Designing a minibinder against an archaeal mannose-6-phosphate isomerase type II domain protein

The binder covered a sheet of beta strands rich in aromatic and aliphatic side chains, with a few charged residues and the target's N-terminus at its edges. That surface belongs to a mannose-6-phosphate isomerase type II C-terminal domain-containing protein from unclassified Candidatus Bathyarchaeota. All structures and outcomes here were computed, and no affinity was measured.

Target sequence: MELTKTEKPWGHELLLGEWRGWRIKILHIAEGHRLSKQYHRAKVEYMFNLNDETWTFIQPFQVHRPAAREGDVTIVELSKGSDDDIVRLADDYGRIEAPAATYEIREDDSIQTSKEVPVHV

Starting binder: MDDDDDDDDDDDKKDKSTEKIKRLVKEIIAAANERMVENDEGSFSSDEEYDLYEFMVERLSKA

Predicted complex (target, then binder):
Amino acid sequence: MELTKTEKPWGHELLLGEWRGWRIKILHIAEGHRLSKQYHRAKVEYMFNLNDETWTFIQPFQVHRPAAREGDVTIVELSKGSDDDIVRLADDYGRIEAPAATYEIREDDSIQTSKEVPVHV
Amino acid sequence: MDDDDDDDDDDDKKDKSTEKIKRLVKEIIAAANERMVENDEGSFSSDEEYDLYEFMVERLSKA
């Protein structure tokens, strides 16, 4: 069975499949690109950066923006929860809905820190 | 001649890639378990870990 590849403006995703409620993906981020600045309402993500073998745990409402500043970045994502509950706060590729673009994230969200590499554009 | 044989001798590269995949998947699952316990979300049972390991290795090896 072939992996499902989804082209993205920042690179691509390989969906390994869904296993007992877990969704398992490989994210490939091309050098100089980054994902949107985003959070999920219900999705929990465990992201393993293959370049430096570090883990990032992302809880619901936790803002994150994976990026490839120096060379391509490959991330293994294990997640549970919906894949269509994303809220984009900023995007280099014009994927922001107008209401989401006007939202500010409250600092009193349940999780306030994430291990993301911000890209200065 | 030098670095342009990326398709020709996949036999050795597949073996090395498979072993890297297996090692990586073990580390991913172990780390996910630790993170899940830290977040009070439980953990994979031994049977679930093995089943997930085989699932991920099989899917990645078919790429």
């Amino acid at each position: 069975m072939e992996l499902t590849k989804t082209e993205k403006p920042w690179g691509h995703e390989l969906l390994l499949g869904e296993w007992r409620g877990w969704r398992i993906k490989i994210l490939h981020i091309a050098e100089g690109h980054r994902l949107s600045k985003q959070y999920h309402r219900a999705k929990v993500e465990y992201m393993f950066n293959l370049n430096d073998e570090t883990w990032t745990f992302i809880q619901p409402f936790q803002v994150h923006r994976p990026a490839a500043r120096e060379g391509d970045v490959t991330i293994v994502e294990l997640s549970k929860g919906s894949d269509d509950d994303i809220v984009r706060l900023a995007d280099d590729y014009g994927r922001i809905e107008a209401p989401a673009a006007t939202y500010e994230i409250r600092e009193d969200d349940s999780i306030q820190t994430s291990k993301e590499v911000p890209v200065h554009v | 001649m030098d670095d342009d044989d990326d398709d020709d001798d996949d036999d050795d590269k597949k073996d090395k890639s498979t072993e890297k995949i297996k090692r990586l998947v073990k580390e991913i699952i172990a780390a996910a378990n630790e993170r899940m316990v830290e977040n009070d979300e439980g953990s994979f049972s031994s049977d679930e870990e093995y089943d997930l390991y085989e699932f991920m290795v099989e899917r990645l090896s078919k790429a």

The 63-residue binder met the target with two helices and their connecting loop. Each variant was built on the best design so far, the incumbent, and compared with it. Mutations always refer to the binder.

D51E, in the second helix, left computed binding about unchanged. Like the aspartate, the longer glutamate lay against the target's Trp19 and hydrogen-bonded to it, but it lacked the salt bridge to target Arg20. The starting design remained the incumbent.

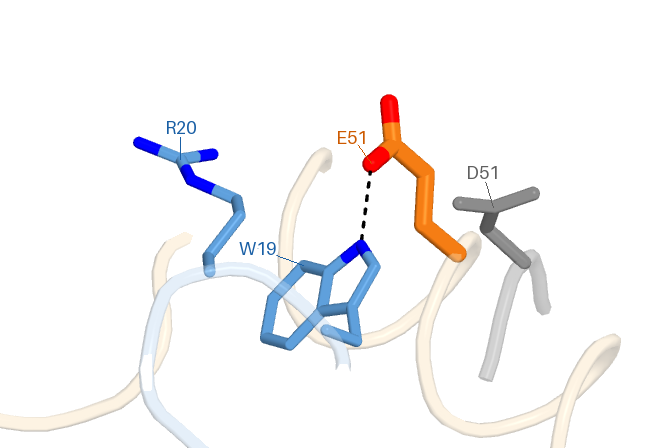
D51E beside target Trp19 and Arg20, with the old side chain gray, the new one orange and target residues blue. The close-ups each come from a single predicted structure, whose polar contacts are dashed; the discussion ignores those that don't recur across predictions.

A32F, in the first helix, came out ahead in the prediction. Alanine had hardly reached the target's Tyr46, Trp55 and Leu78, whereas phenylalanine packed against all of them and Trp22. The ring probably filled a hydrophobic hollow, outweighing losses elsewhere that included binder Asp51's salt bridge. This variant became the incumbent.

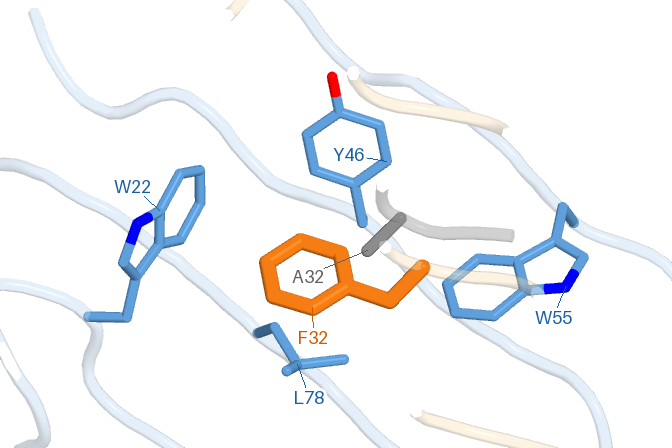
A32F with target Trp22, Tyr46, Trp55 and Leu78.

A30V+K62W was far more likely to bind, by the model, and both mutations were kept. Position 30 had no stable contact as either residue. Near the end of the second helix, however, an unengaged lysine gave way to a tryptophan lying on the target's Met1, Glu2 and Leu3. That added coverage seemed the likelier cause, though the pair did not separate the effects.

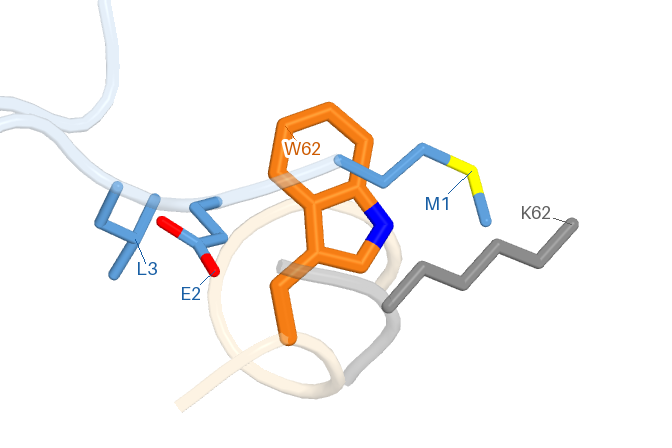
K62W with target Met1, Glu2 and Leu3.

With E48Q+D51E, computed binding went up, making this the incumbent. In the second helix, Gln48 gave up its salt bridge to target Arg20 but packed against that residue and Trp19. Binder Glu51 took over the bridge, and traded the aspartate's hydrogen bond to Trp19 for packing. Since D51E had been neutral on the starting design, its value may have depended on its neighbors.

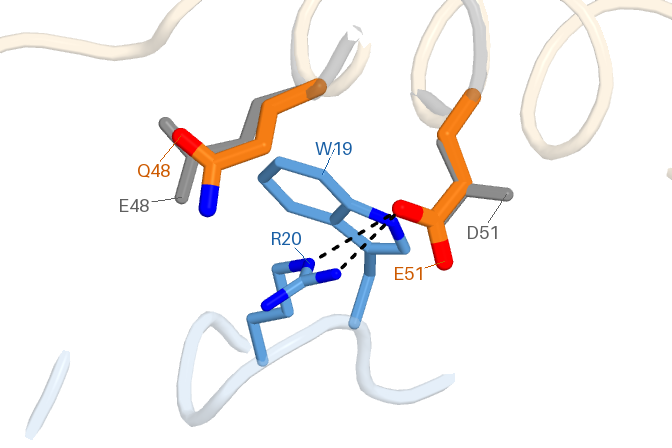
E48Q+D51E with target Trp19 and Arg20.

R59E underperformed badly in silico and was dropped. The second-helix arginine had rested on the target's Leu16 and hydrogen-bonded to its backbone, which a glutamate cannot do as a donor. The binder shifted, placing Glu59 against target Leu14, Ile26 and His28 and pulling binder Phe32 off Trp22 and Tyr46. The arginine may have helped hold the whole binder in register.

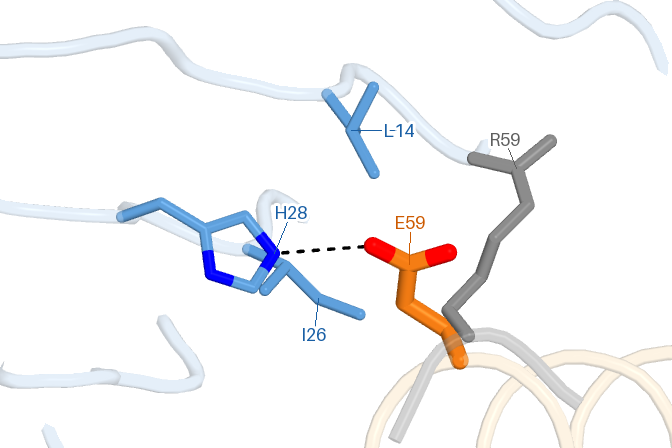
R59E with target Leu14, Ile26 and His28, the old binder laid onto the new pose.

M56L+A63I was strongly disfavored by the calculation and discarded. Methionine in the second helix had spanned the target's Leu16 and Ile24, while the shorter, branched leucine reached only Ile24. The terminal isoleucine added packing on target Leu3 and Leu14, but binder Met36 lost Tyr46 and binder Phe44 lost Trp22. Poorer seating was plausible, though neither mutation could be singled out.

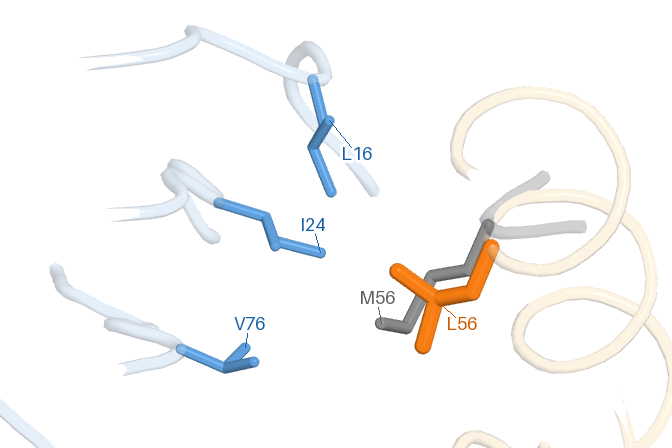
M56L with target Leu16, Ile24 and Val76.

F44Y+R59M came out far behind in the prediction, so the incumbent stayed. The loop tyrosine kept target Trp19, added Arg20 and hydrogen-bonded to Trp22 instead of packing on it. Binder Met59 spread over the target's Met1, Leu3 and Leu16 but could not make the backbone hydrogen bond. As with R59E, losing that bond was a reasonable suspect.

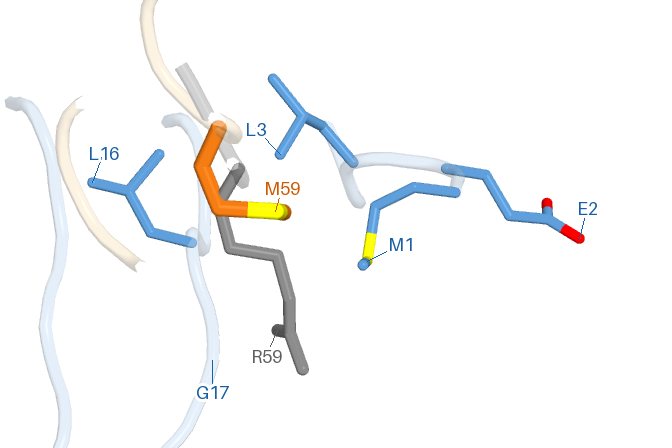
R59M with target Met1, Glu2, Leu3, Leu16 and Gly17.

F55L+M56V lowered computed binding and was not kept. The binder's Phe55 had covered the target strand from Leu16 through Trp19, plus Ile24, and leucine retained only Trp19. Next door, valine lost Ile24 and merely grazed Leu16. Shrinking these adjacent side chains probably left the second helix underpacked.

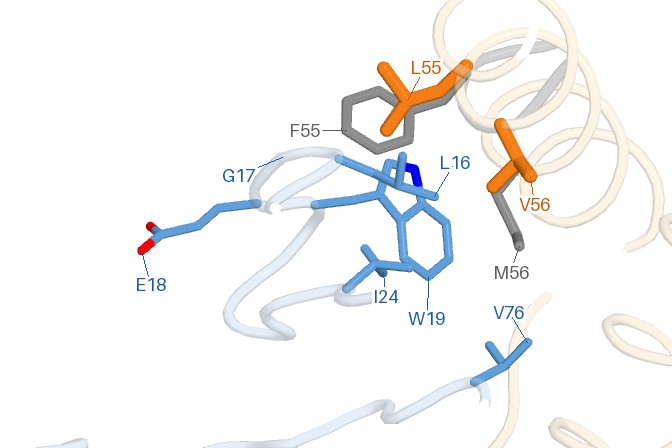
F55L+M56V with target Leu16, Gly17, Glu18, Trp19, Ile24 and Val76.

F32I+Q48Y was much less likely to bind, by the model, and was rejected. It yielded no reliable placement, so its contacts could not be read. Isoleucine may have been too small to replace the ring among the target's Trp22, Tyr46, Trp55 and Leu78, but a bulky tyrosine beside target Trp19 and Arg20 could also have interfered.

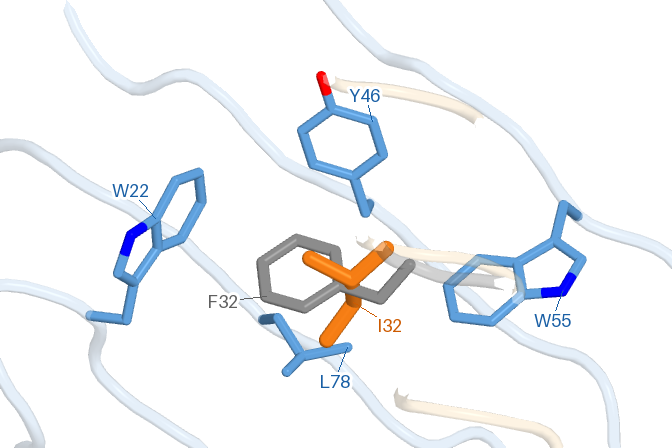
F32I with target Trp22, Tyr46, Trp55 and Leu78, the variant laid onto the earlier design's pose.

A31M+L60I finished about level in the prediction, leaving the incumbent in place. The first-helix methionine kept alanine's contact with target Trp55 and extended to Phe48, while isoleucine sat on target Leu16 as leucine had. The extra contact brought no evident net benefit.

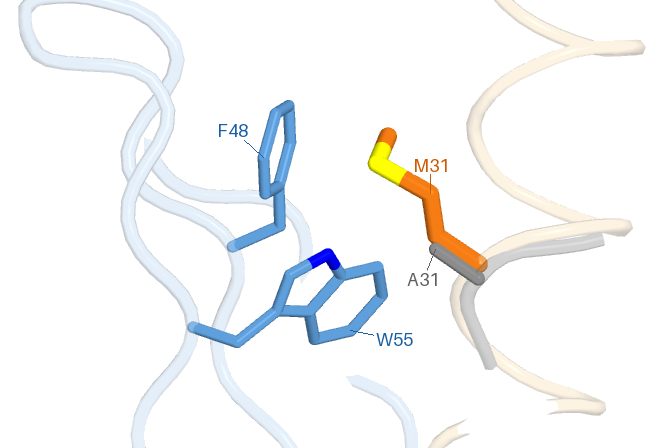
A31M with target Phe48 and Trp55.

For F32V+L60E, computed binding fell sharply, and the variant was set aside. Its position on the target was too uncertain to interpret. The mutations removed the ring from the target's aromatic hollow and put a charge where binder Leu60 had met target Leu16. Either could have been costly.

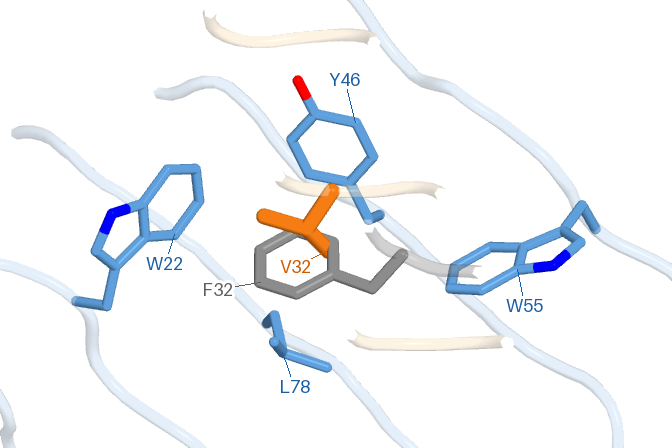
F32V with target Trp22, Tyr46, Trp55 and Leu78.

E41Q+W62L underperformed by a wide margin in silico and was not adopted. In the loop, glutamine preserved glutamate's hydrogen bond to target Tyr46 and its packing on Tyr46 and Phe57. Binder Leu62 held only the target's Met1, releasing Glu2 and Leu3, so the contacts pointed toward that position.

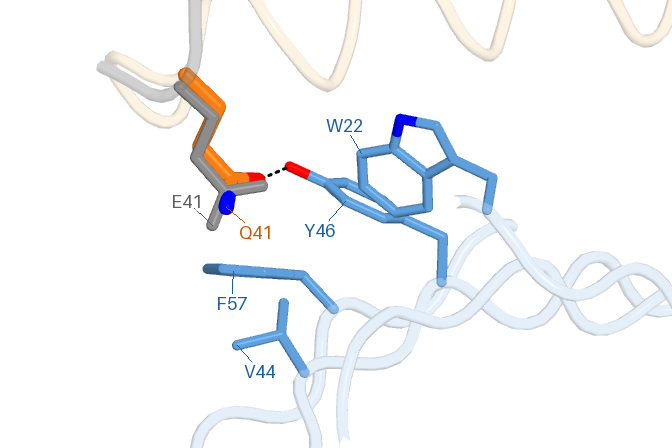
E41Q with target Trp22, Val44, Tyr46 and Phe57.

W62L alone also came out far behind in the prediction and was dropped. Leucine again touched only target Met1, and new packing of binder Arg59 on Leu3 did not compensate. This mutation was thus enough to account for the previous result, suggesting that the broad indole mattered for covering the target's N-terminus in this incumbent.

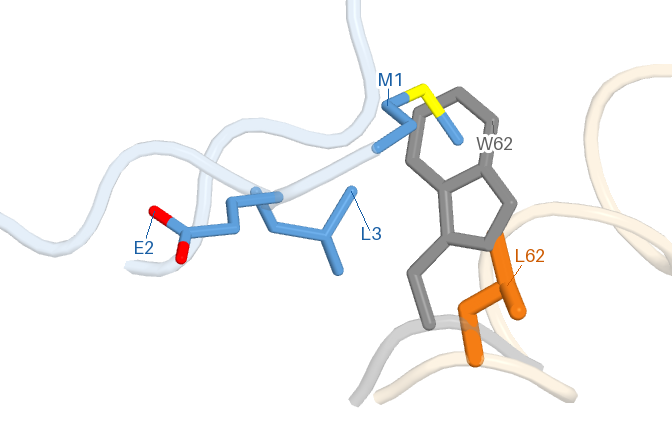
W62L with target Met1, Glu2 and Leu3.

The calculation disfavored E41A, and glutamate stayed. Alanine only brushed the target's Tyr46, losing the hydrogen bond to it and the packing on Phe57. The loop appeared to benefit from a side chain long enough to lie along those rings, with a polar tip for the tyrosine.

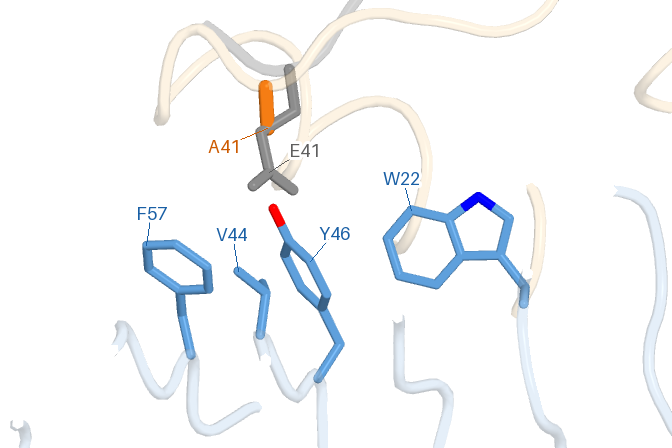
E41A with target Trp22, Val44, Tyr46 and Phe57.

F55L+L60F sent computed binding far down and was discarded. Binder Leu55 moved to the target's Leu3 and Leu16, abandoning Gly17, Glu18, Trp19 and Ile24. Binder Phe60 left Leu16 for target Ile26, Leu50 and Val76. Moving the ring along the helix seemed to reseat it, and the new hydrophobic contacts did not make up for the old.

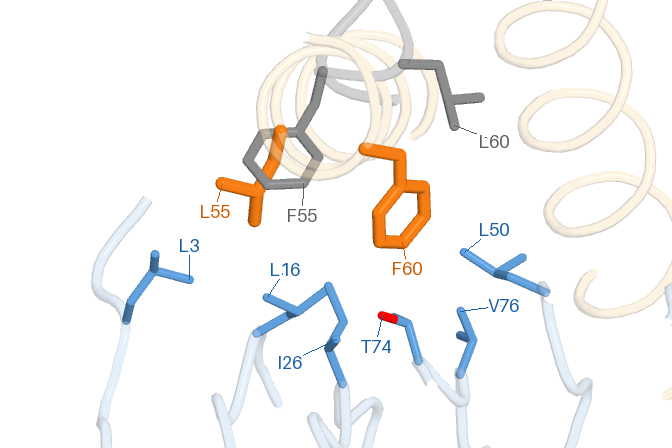
F55L+L60F with target Leu3, Leu16, Ile26, Leu50, Thr74 and Val76, the old binder laid onto the new pose.

F44Y+F55Y was less likely to bind, by the model, so both phenylalanines remained. Binder Tyr44 kept its packing and hydrogen-bonded to target Trp22, while Tyr55 bonded to the backbone of target Glu18 but lost Leu16. The binder's Ile28 and Phe32 also came away from target Trp55. Satisfying the hydroxyls may have cost hydrophobic fit.

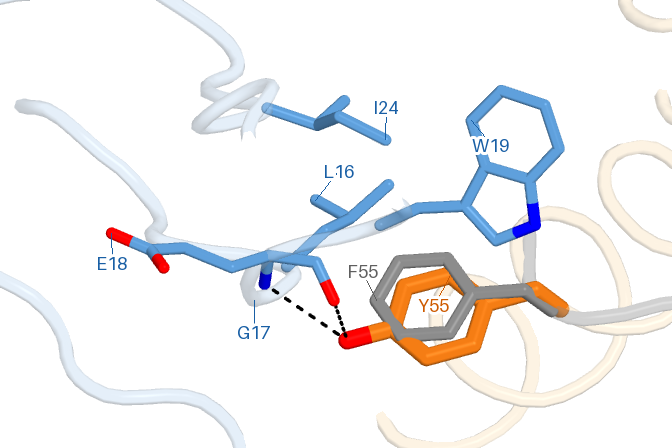
F55Y with target Leu16, Gly17, Glu18, Trp19 and Ile24.

R35N+E41N was heavily disfavored by the calculation and rejected. In the first helix, Asn35 still touched the target's Tyr46 and Trp55, as arginine had. Binder Asn41 kept the hydrogen bond to Tyr46 but no longer packed on it or Phe57, and binder Phe44 lost Trp22. Shorter side chains probably covered these rings less well, though that only partly explained so large a drop.

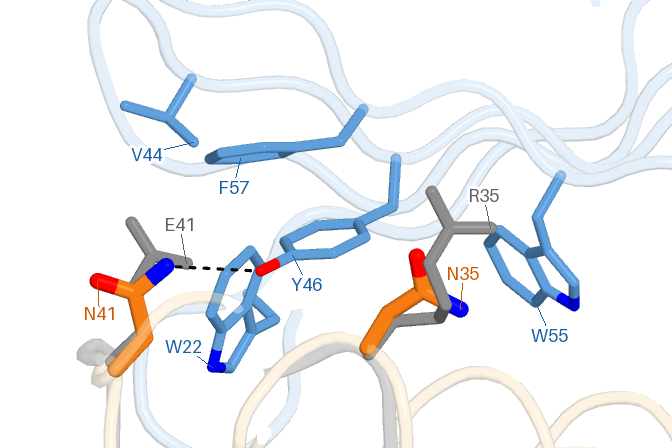
R35N+E41N with target Trp22, Val44, Tyr46, Trp55 and Phe57.

E27K+A31G outperformed the incumbent in silico and replaced it. Binder Glu27, in the first helix, had made no lasting contact and in the starting design had sat near the like-charged target Glu53. Lysine formed a salt bridge with Glu53 and packed against it and Phe48, while glycine largely gave up target Trp55. Charge complementarity was the likelier explanation, although the mutations were not tested separately.

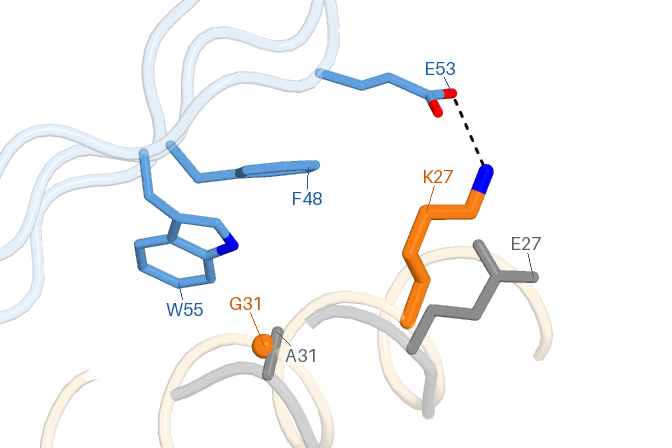
E27K+A31G with target Phe48, Glu53 and Trp55.

W62L+A63I made little difference to computed binding and was not carried forward. Here leucine touched the target's Met1 and Leu3, just as tryptophan did in this incumbent, and isoleucine packed on Leu3 and Leu14, which alanine had only skimmed. The isoleucine may have offset the smaller residue, but the background had also changed since W62L was tried alone.

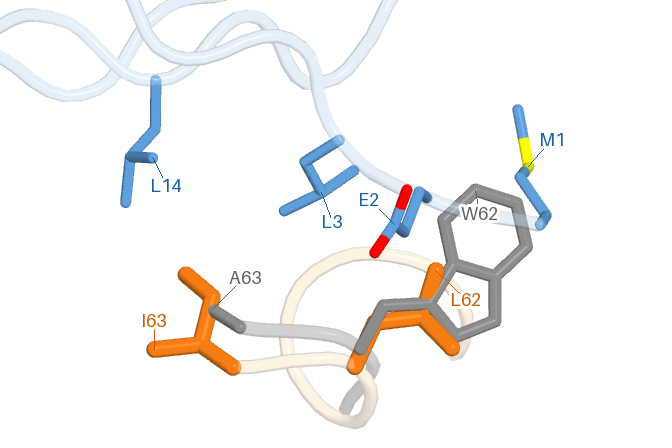
W62L+A63I with target Met1, Glu2, Leu3 and Leu14.

The best design overall carried E27K+A30V+A31G+A32F+E48Q+D51E+K62W. It came out far ahead of the start in the prediction, with a confidently modelled interface.

Final binder: MDDDDDDDDDDDKKDKSTEKIKRLVKKIIVGFNERMVENDEGSFSSDQEYELYEFMVERLSWA

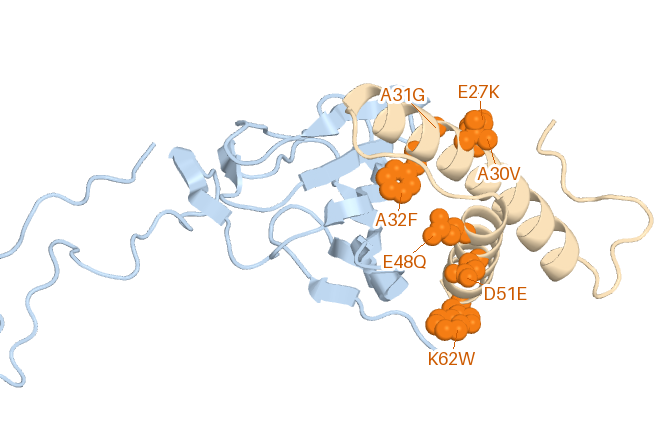
The whole final complex, target pale blue and binder pale orange, with side chains that differ from the start as orange spheres.

On this target, the predictions favored broad hydrophobic coverage anchored by phenylalanines. Binder Phe32 filled the space among the target's Trp22, Tyr46, Trp55 and Leu78, and binder Phe55 covered Leu16 through Trp19. The binder's Ile28, Met36, Phe44, Met56 and Leu60 supplied the surrounding packing. The target's N-terminus was best covered by tryptophan at binder position 62, although leucine with an adjacent isoleucine matched it in the final background.

At the edges, the predictions favored long polar side chains on the binder: Arg59 bonding to the backbone of target Leu16, Glu41 and Arg35 along Tyr46, Lys27 opposite Glu53, and Glu51 with Gln48 beside Trp19 and Arg20. They argued against replacing Arg59 or shortening Glu41 and, on the evidence of paired mutations only, against shrinking positions 32, 35, 55 or 56, adding hydroxyls at 44 and 55, or putting a charge at 60.